# An antibody Fv against the CBM21 domain of Rhizopus oryzae glucoamylase 1

The starting design was an antibody Fv seated mainly on surface loops of its target, the starch-binding CBM21 domain of Rhizopus oryzae glucoamylase 1. All structures and outcomes here were computed, not measured.

Target: ASIPSSASVQLDSYNYDGSTFSGKIYVKNIAYSKKVTVIYADGSDNWNNNGNTIAASYSAPISGSNYEYWTFSASINGIKEFYIKYEVSGKTYYDNNNSANYQVS

Starting design: VH: QVQLVQSGAEVKKPGASVKVSCKASGYTFTDYFLNWVRQATGQGLEWMGWMDPADGDTGYAQKFQGRVTMTRNTSISTAYMELSSLRSEDTAVYYCARQELSITSIPSVYFGVWGQGTTVTVSS VL: QSVLTQPPSVSAAPGQKVTISCSGSSSNFGKLYVYWYQQLPGTAPKLLIYSNNKRPSGIPDRFSGSKSGTSATLGITGLQTGDEADYYCGTDSDSLEEVAVFGGGTKLTVL

Predicted starting complex, target first:
């Protein structure tokens, strides 16, 4: 995907090869202290409320914009869909792909 | 010539509200966040909140939550800060400041362009 | 929440060197960038140093910044009477609830 025009968090790209799930996320630089979490459903579409999460980490600024890259990588034995949660400045933002979530093939 | 020009001084009574404007020029208004910072006489700087002109989203310091509203009108490149239920302790100079775009190896928020300030005096 | 402590005042003669300290109360201070702002009498603050030690275009190299552990320092060499001002350090907040934190300010007098 391209840099968002206004969304505070948005997936750029992901990859899953059957064992390693990784990707890049556009994050609006609202404040230094940020928490960015990928929340996923396993291969059987079970969400496991607090167990199916991956912490993303800051990667790099995006020159000339209010956005930066965050990345994630984890060994996961099966994933069906996911969304992104972003906490910053006392606020919470989501990228859930317009309520469809991101479907992993 | 990036510039932020603020509205003139205000004198208010306790319990009233004040709305300060900040007109931007010399850059694309929606590309940069604006922050508001105040300074009481003889005191230091106090961060109040941020506003994204692109979509109008905001975040406020906990101290001002419930009393401050930050808005904008993109057609005239102008940001606004409104503070309600004024008290004598709100007497201060109020600044708008442009948050610079990040160019560093870690996230950073800093203010490279400031408005001239608007003095708000709250007295009975 | 971080607290930034600066001395209330410093002074030095023209042509001399002065340093202004900024110390953080947070255990995360070492991971945060420090920014310095100059406020000349009756004027708005002006960005002097960003990201610990970087100067915006137009700031002369006699202004310098450094950071070590729980402390940051603004250095001014070749002191001029026009440098009389209040100097504020600032950091990013290490709290998910806030954005920016400022020190209490240091008044520089050139004698």
């Amino acid at each position: 995907a391209s840099i968002p025009s206004s969304a505070s968090v948005q997936l750029d790209s992901y990859n899953y090869d059957g064992s390693t799930f990784s990707g890049k996320i556009y994050v609006k630089n609202i404040a230094y202290s940020k928490k960015v979490t990928v929340i996923y459903a396993d291969g059987s579409d079970n969400w496991n409320n607090n167990g199916n999460t991956i912490a993303a980490s800051y990667s790099a600024p995006i020159s000339g914009s209010n956005y930066e890259y965050w990345t994630f990588s984890a060994s996961i034995n099966g994933i069906k869909e996911f969304y992104i949660k972003y906490e910053v400045s006392g606020k919470t933002y989501y990228d859930n792909n317009n309520s469809a979530n991101y479907q992993v093939s | 010539q990036v510039q932020l020009v603020q509205s003139g001084a205000e004198v208010k009574k306790p319990g009233a509200s004040v709305k300060v404007s900040c007109k931007a020029s010399g850059y694309t208004f929606t590309d940069y966040f604006l922050n508001w910072v105040r300074q009481a006489t003889g005191q230091g700087l106090e961060w109040m909140g941020w506003m994204d002109p692109a979509d109008g989203d905001t975040g406020y310091a906990q101290k001002f939550q419930g009393r401050v509203t930050m808005t904008r009108n993109t057609s005239i490149s102008t940001a606004y800060m409104e503070l309600s239920s004024l008290r004598s302790e709100d007497t201060a100079v109020y600044y708008c400041a442009r948050q610079e775009l990040s160019i560093t190896s870690i996230p950073s928020v800093y203010f490279g362009v400031w408005g001239q300030g608007t003095t708000v005096t709250v007295s009975s | 929440q971080s607290v930034l402590t600066q001395p209330p005042s410093v002074s030095a003669a023209p042509g001399q060197k002065v340093t202004i300290s900024c110390s953080g109360s947070s255990s995360n201070f070492g991971k945060l960038y420090v920014y310095w702002y100059q406020q000349l009498p009756g004027t708005a603050p002006k960005l002097l140093i960003y990201s610990n030690n970087k100067r915006p275009s137009g700031i002369p190299d006699r202004f310098s910044g450094s950071k070590s552990g729980t402390s940051a320092t603004l250095g001014i060499t070749g002191l001029q009477t026009g440098d009389e001002a209040d100097y504020y350090c600032g950091t990013d907040s290490d709290s998910l609830e806030e954005v920016a934190v400022f020190g209490g300010g240091t008044k520089l007098t050139v004698l």

Numbering is sequential along each chain. On the heavy-chain side, Phe33 and Trp50 lay against target Ile30, Asp52 and Asp55 paired with target Lys28, and Asp57 paired with target Lys91. CDR-H3 reached from the target's Gly64–Asn66 loop to its Tyr32 and Tyr58. Light-chain Leu32 and Asp92 also met target Tyr32, while light-chain Leu96 rested along target Ser33–Lys35.

## Light-chain E98H

The light-chain E98H swap left predicted affinity about the same, and the starting design remained the current lead. Glutamate and histidine both only grazed target Ala31 and Ser89, so the charge here probably mattered little.

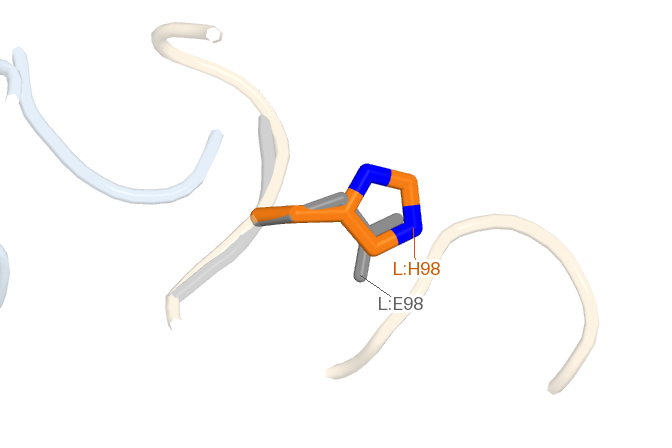
Light-chain E98H, with the old side chain gray and the new one orange; target residues, blue in close-ups, are too distant to appear here. In every panel, a dashed line is a polar contact in that particular model; only those that persist from model to model count as bonds in the text.

## Heavy-chain S102G with light-chain L32P

Predicted affinity rose with heavy-chain S102G and light-chain L32P, and this candidate became the current lead. Heavy-chain Ser102 had brushed target Asn29 and Pro61, whereas glycine skimmed the target's whole Pro61–Ser65 stretch. Proline sat against target Tyr32, as leucine had. Glycine may have let CDR-H3 follow the target loop, and proline may have steadied CDR-L1, but neither was tested alone.

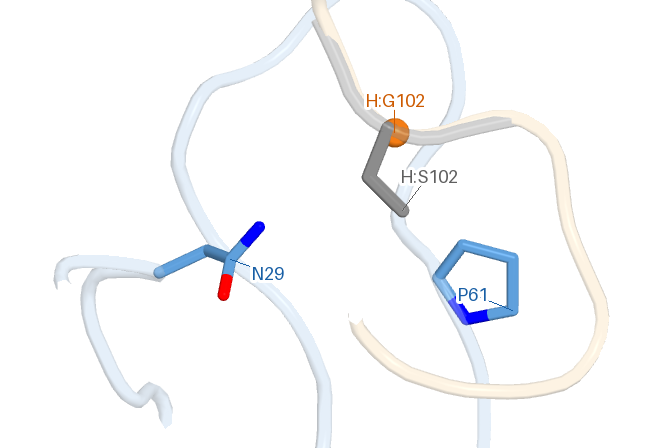
Heavy-chain S102G beside target Asn29 and Pro61.

## Light-chain P32L/E97D

Light-chain P32L/E97D was inferior to the current lead by the score. The restored leucine still met target Tyr32, and the shorter acid stayed at the fringe of target Ser89 and Gly90. The contacts did not explain the drop.

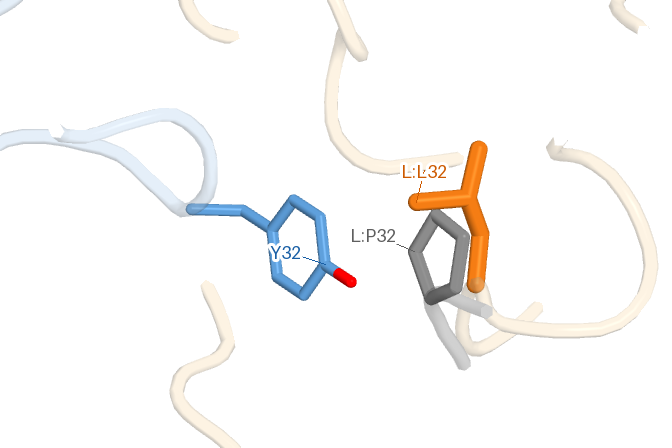
Light-chain P32L beside target Tyr32.

## Heavy-chain F33Y

With heavy-chain F33Y, predicted affinity fell sharply. Phenylalanine had nestled among target Lys28, Ile30 and Asn66. Tyrosine lost the Lys28 contact, and heavy-chain Asp55 came away from target Ser6. Since the swap added only a hydroxyl, the site probably lacked either room or a polar partner at the ring's tip.

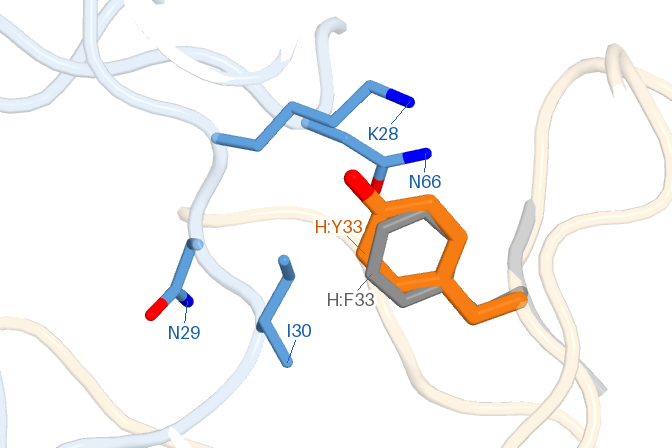
Heavy-chain F33Y among target Lys28, Asn29, Ile30 and Asn66.

## Heavy-chain F33I/I106G with light-chain P32I

Combining heavy-chain F33I/I106G with light-chain P32I was expected to hurt. Heavy-chain Ile33 kept target Lys28 and Ile30 but missed Asn66, which also lost its hydrogen bond to the heavy-chain Asp31 backbone. Heavy-chain Gly106 gave up a faint contact with target Tyr32. Light-chain Ile32 stayed on that tyrosine, and its neighbours Lys31 and Tyr33 joined it. Losing the phenyl ring's reach may have outweighed these gains, though no swap was isolated.

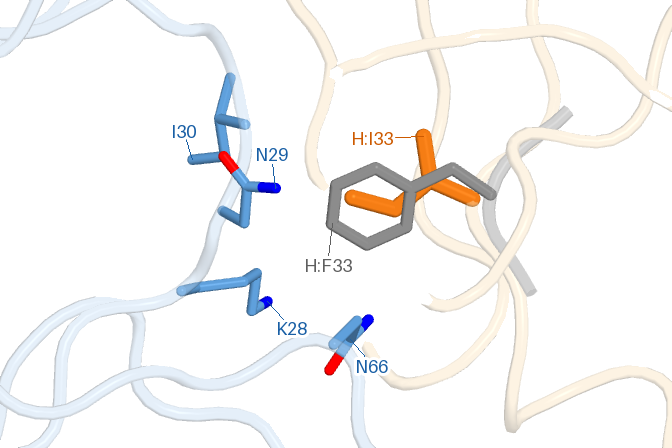
Heavy-chain F33I with target Lys28, Asn29, Ile30 and Asn66.

## Heavy-chain A54Q/T104H

Predicted affinity was lower for heavy-chain A54Q/T104H. Glutamine hydrogen-bonded to the backbone of target Ser5, which alanine had scarcely reached. Histidine leaned on target Pro61, but the bond from the heavy-chain Thr104 backbone to target Tyr58 disappeared. CDR-H3 may have been displaced, although the cost could not be assigned to either swap.

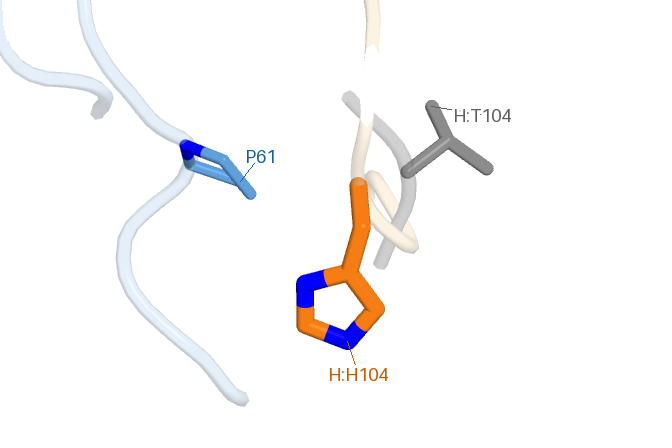
Heavy-chain T104H next to target Pro61.

## Heavy-chain F33I with light-chain P32L

Heavy-chain F33I with light-chain P32L was predicted to be harmful. Isoleucine held only target Lys28, letting go of Ile30 and Asn66, while leucine preserved the contact with target Tyr32. A branched side chain seemed a poor substitute for the flat ring, but both isoleucine candidates had also removed light-chain Pro32.

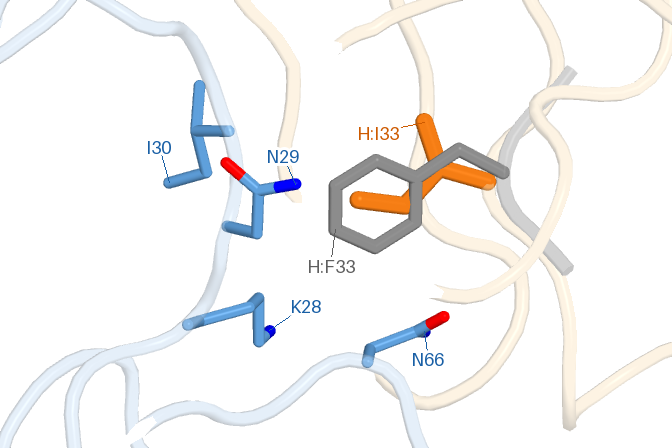
Heavy-chain F33I facing target Lys28, Asn29, Ile30 and Asn66.

## Heavy-chain A54G

Heavy-chain A54G was predicted to be harmless but no improvement, so it was not kept. Alanine had made only glancing contact with target Ser5, and glycine made no lasting contact at all. The methyl group apparently contributed little.

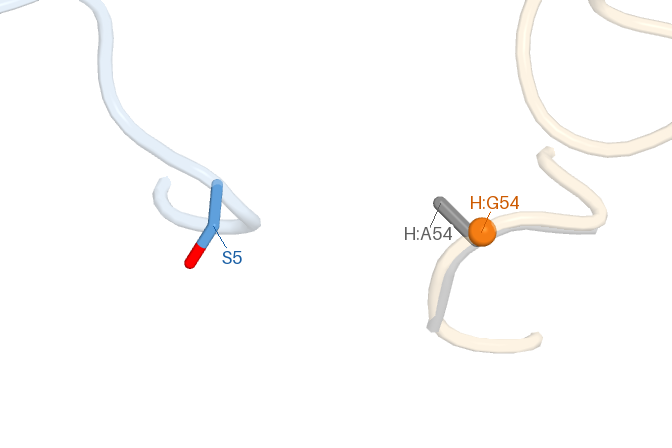
Heavy-chain A54G near target Ser5.

## Heavy-chain W50H with light-chain S95G

The candidate carrying heavy-chain W50H and light-chain S95G was far inferior by the score. Tryptophan had covered target Ile30 and hydrogen-bonded to target Ser89, while serine had only brushed target Ser33. The new complex could not be modelled reliably, leaving its contacts unknown. Loss of the broad indole was a plausible cause, but glycine might also have loosened CDR-L3.

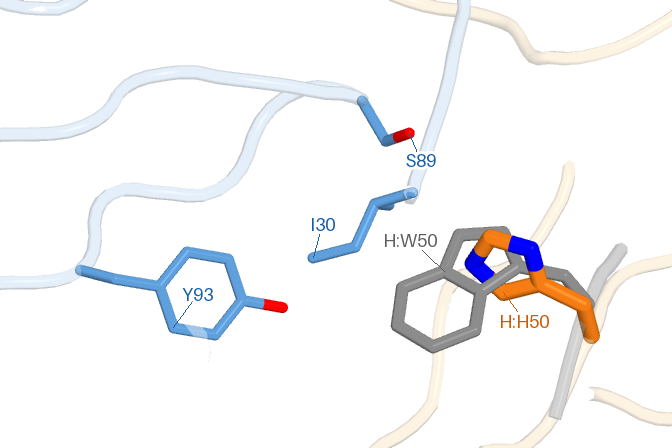
Heavy-chain W50H with target Ile30, Ser89 and Tyr93.

## Heavy-chain I103D

Heavy-chain I103D raised predicted affinity and joined the two earlier accepted swaps in the current lead. Both side chains merely skirted target Pro61, so the contacts offered no explanation. If this position faced solvent, a carboxylate may simply have suited it better than a hydrocarbon.

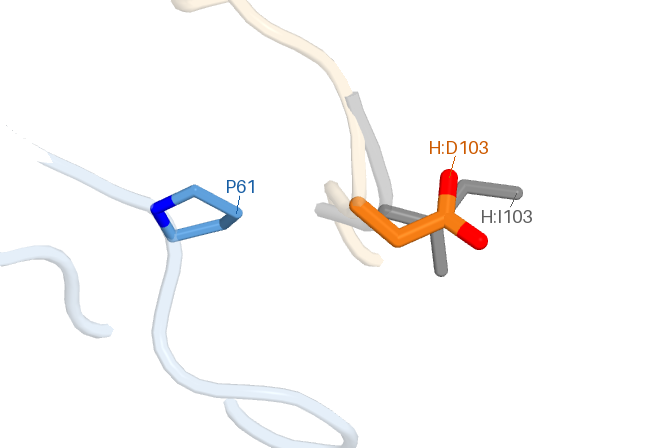
Heavy-chain I103D near target Pro61.

## Heavy-chain S105Y

Predicted affinity hardly moved with heavy-chain S105Y, and the current lead stood. Tyrosine, like serine, stayed at the margin of target Tyr58, so its ring apparently found little to rest on. Heavy-chain Asp103 gained packing and a hydrogen bond with target Ser63, without evident benefit.

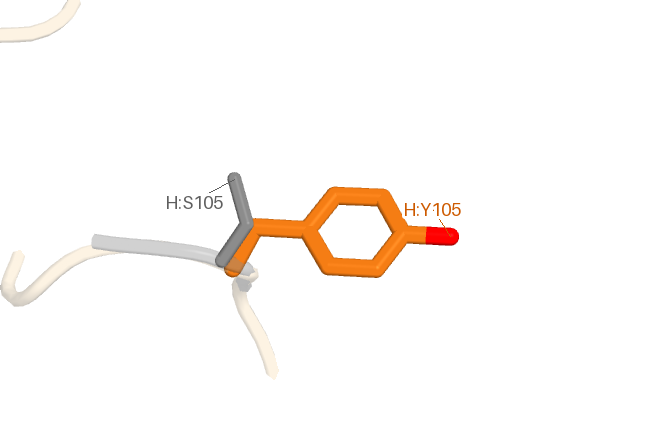
Heavy-chain S105Y, with no target residue near enough to draw.

## Heavy-chain S108L with light-chain D94Q/L96T

Heavy-chain S108L with light-chain D94Q/L96T was expected to hurt badly. Heavy-chain Leu108 kept the backbone bond to target Asn29 and added contact with target Tyr32, and the light-chain Gln94 backbone bonded to target Ser33. Light-chain Thr96 retained the main-chain bonds to target Ser89 and Gly90 but fell short of target Lys35. Leucine's longer nonpolar side chain may have been missed there, although CDR-H3 contacts also shifted and any of the swaps could have contributed.

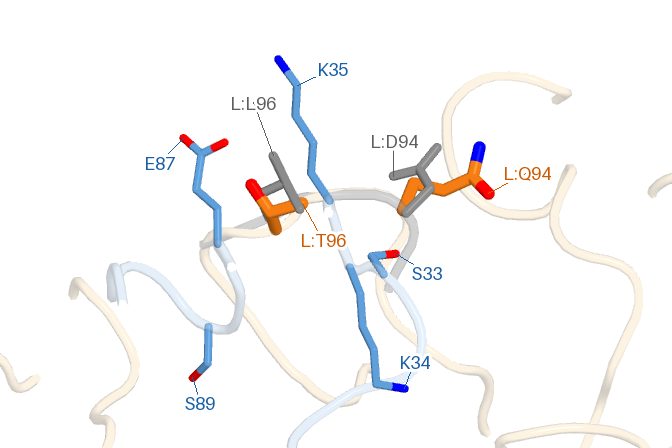
Light-chain D94Q/L96T alongside target Ser33, Lys34, Lys35, Glu87 and Ser89.

## Heavy-chain W50V/Q99H

Predicted affinity was much lower with heavy-chain W50V/Q99H. Histidine preserved glutamine's hydrogen bond to the target Asn29 backbone, but valine scarcely reached target Ile30 and could not replace tryptophan's bond to target Ser89. The salt bridge from heavy-chain Asp55 to target Lys28 also broke. Suspicion again fell on the missing indole, though it was never removed alone.

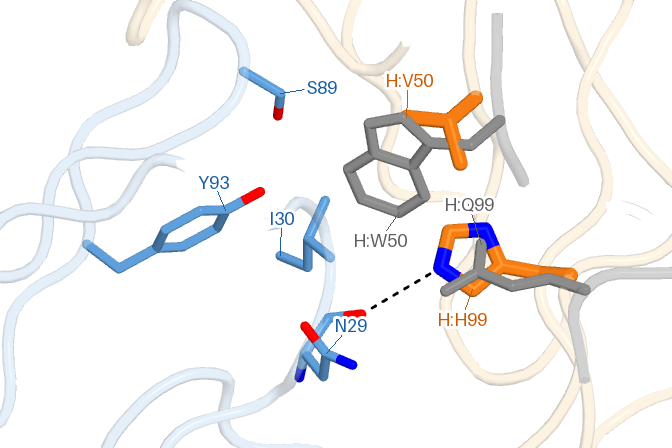
Heavy-chain W50V/Q99H with target Asn29, Ile30, Ser89 and Tyr93.

## Heavy-chain A54Q/I106G with light-chain K31T

Together, heavy-chain A54Q/I106G and light-chain K31T were superior by the score, and all three entered the current lead. Where alanine had made no stable contact, glutamine lay against target Ser5 and bonded to its backbone. Glycine removed isoleucine's faint contact with target Tyr32. Light-chain Thr31 settled against that ring, which lysine had only grazed, and light-chain Tyr33 joined it.

Some contacts went, including the heavy-chain Thr104 backbone bond to target Tyr58. Trimming CDR-H3 may have let CDR-L1 close around target Tyr32. Both heavy-chain swaps had appeared in inferior candidates, however, so the credit belonged to the combination.

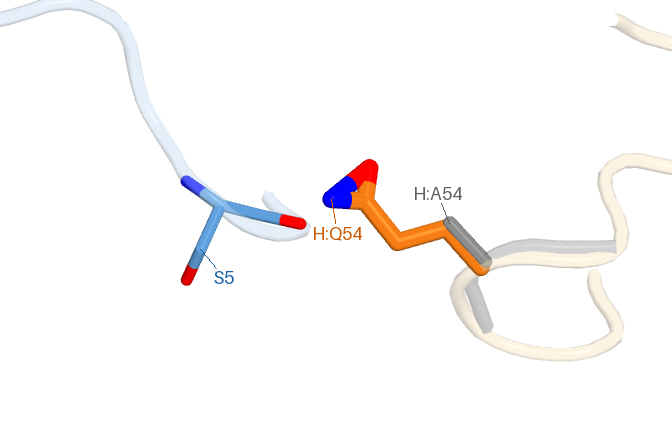
Heavy-chain A54Q beside target Ser5.

## Heavy-chain L101A

Heavy-chain L101A was predicted to be very harmful. Leucine had spanned target Gly64, Ser65 and Asn66, whereas alanine only just reached Ser65. Light-chain Tyr33 also left target Tyr32, and new packing elsewhere did not compensate. As a lone swap, this was good evidence that the target loop needed leucine's bulk against it.

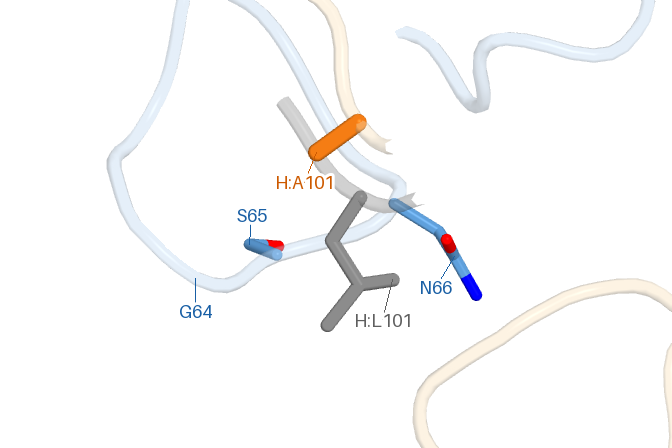
Heavy-chain L101A opposite target Gly64, Ser65 and Asn66.

## Heavy-chain V109Y with light-chain T31F/S93Y

Predicted affinity fell steeply for heavy-chain V109Y with light-chain T31F/S93Y. Valine had rested simply on target Ala31, while its tyrosine replacement engaged target Asn29, Ala31, Tyr32 and Lys34. Meanwhile, heavy-chain Gln99 lost its bond to target Asn29, and heavy-chain Pro107 left target Tyr32 and Tyr58. Light-chain Phe31 lost hold of the target, and light-chain Tyr93 lacked serine's backbone bond to target Ser33. The added rings probably crowded out existing interactions, though their separate effects were unknown.

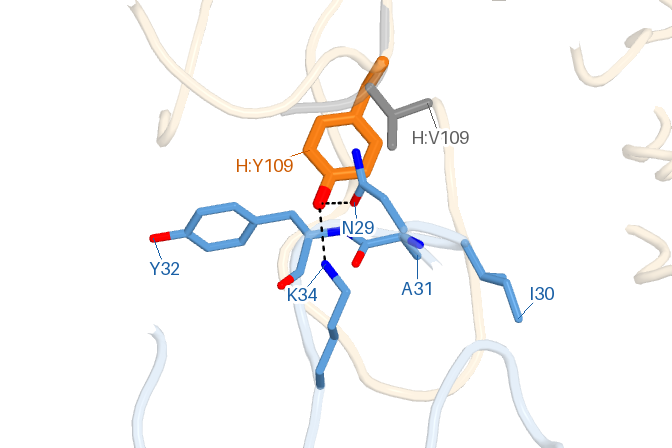
Heavy-chain V109Y among target Asn29, Ile30, Ala31, Tyr32 and Lys34.

## The final design and what the target wants

The best design carried heavy-chain A54Q/S102G/I103D/I106G and light-chain K31T/L32P. Its predicted affinity was far higher than that of the starting design, and its interface was modelled with confidence. The heavy-chain Gly102 backbone hydrogen-bonded to those of target Gly64 and Ser65, while light-chain Thr31, Pro32 and Tyr33 gathered around target Tyr32.

Final design: VH: QVQLVQSGAEVKKPGASVKVSCKASGYTFTDYFLNWVRQATGQGLEWMGWMDPQDGDTGYAQKFQGRVTMTRNTSISTAYMELSSLRSEDTAVYYCARQELGDTSGPSVYFGVWGQGTTVTVSS VL: QSVLTQPPSVSAAPGQKVTISCSGSSSNFGTPYVYWYQQLPGTAPKLLIYSNNKRPSGIPDRFSGSKSGTSATLGITGLQTGDEADYYCGTDSDSLEEVAVFGGGTKLTVL

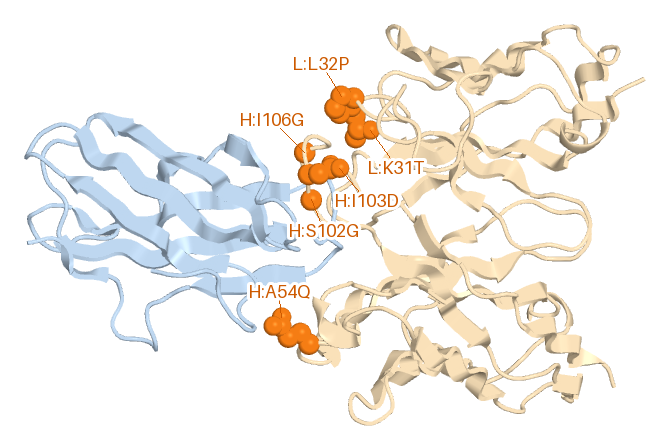
The whole final complex, with the target pale blue, the binder pale orange and side chains changed from the start shown as orange spheres.

The predictions favored keeping the nonpolar core. The clearest cases were heavy-chain Phe33, an unsubstituted ring among target Lys28, Ile30 and Asn66, and heavy-chain Leu101 along target Gly64–Asn66. Combined swaps also pointed to heavy-chain Trp50 on target Ile30 and Ser89, compact heavy-chain Val109 on target Ala31, and light-chain Leu96 along target Ser33–Lys35. Heavy-chain Asp52, Asp55 and Asp57 complemented target Lys28 and Lys91, but were never varied.

Around that core, the predictions favored glycine at heavy-chain 102 and 106, aspartate at 103, glutamine at 54, and threonine and proline at light-chain 31 and 32, with only the aspartate shown to help by itself. They argued against shrinking the core side chains, adding a hydroxyl to heavy-chain Phe33, or crowding several large rings around target Ala31–Ser33, even when doing so created new contacts.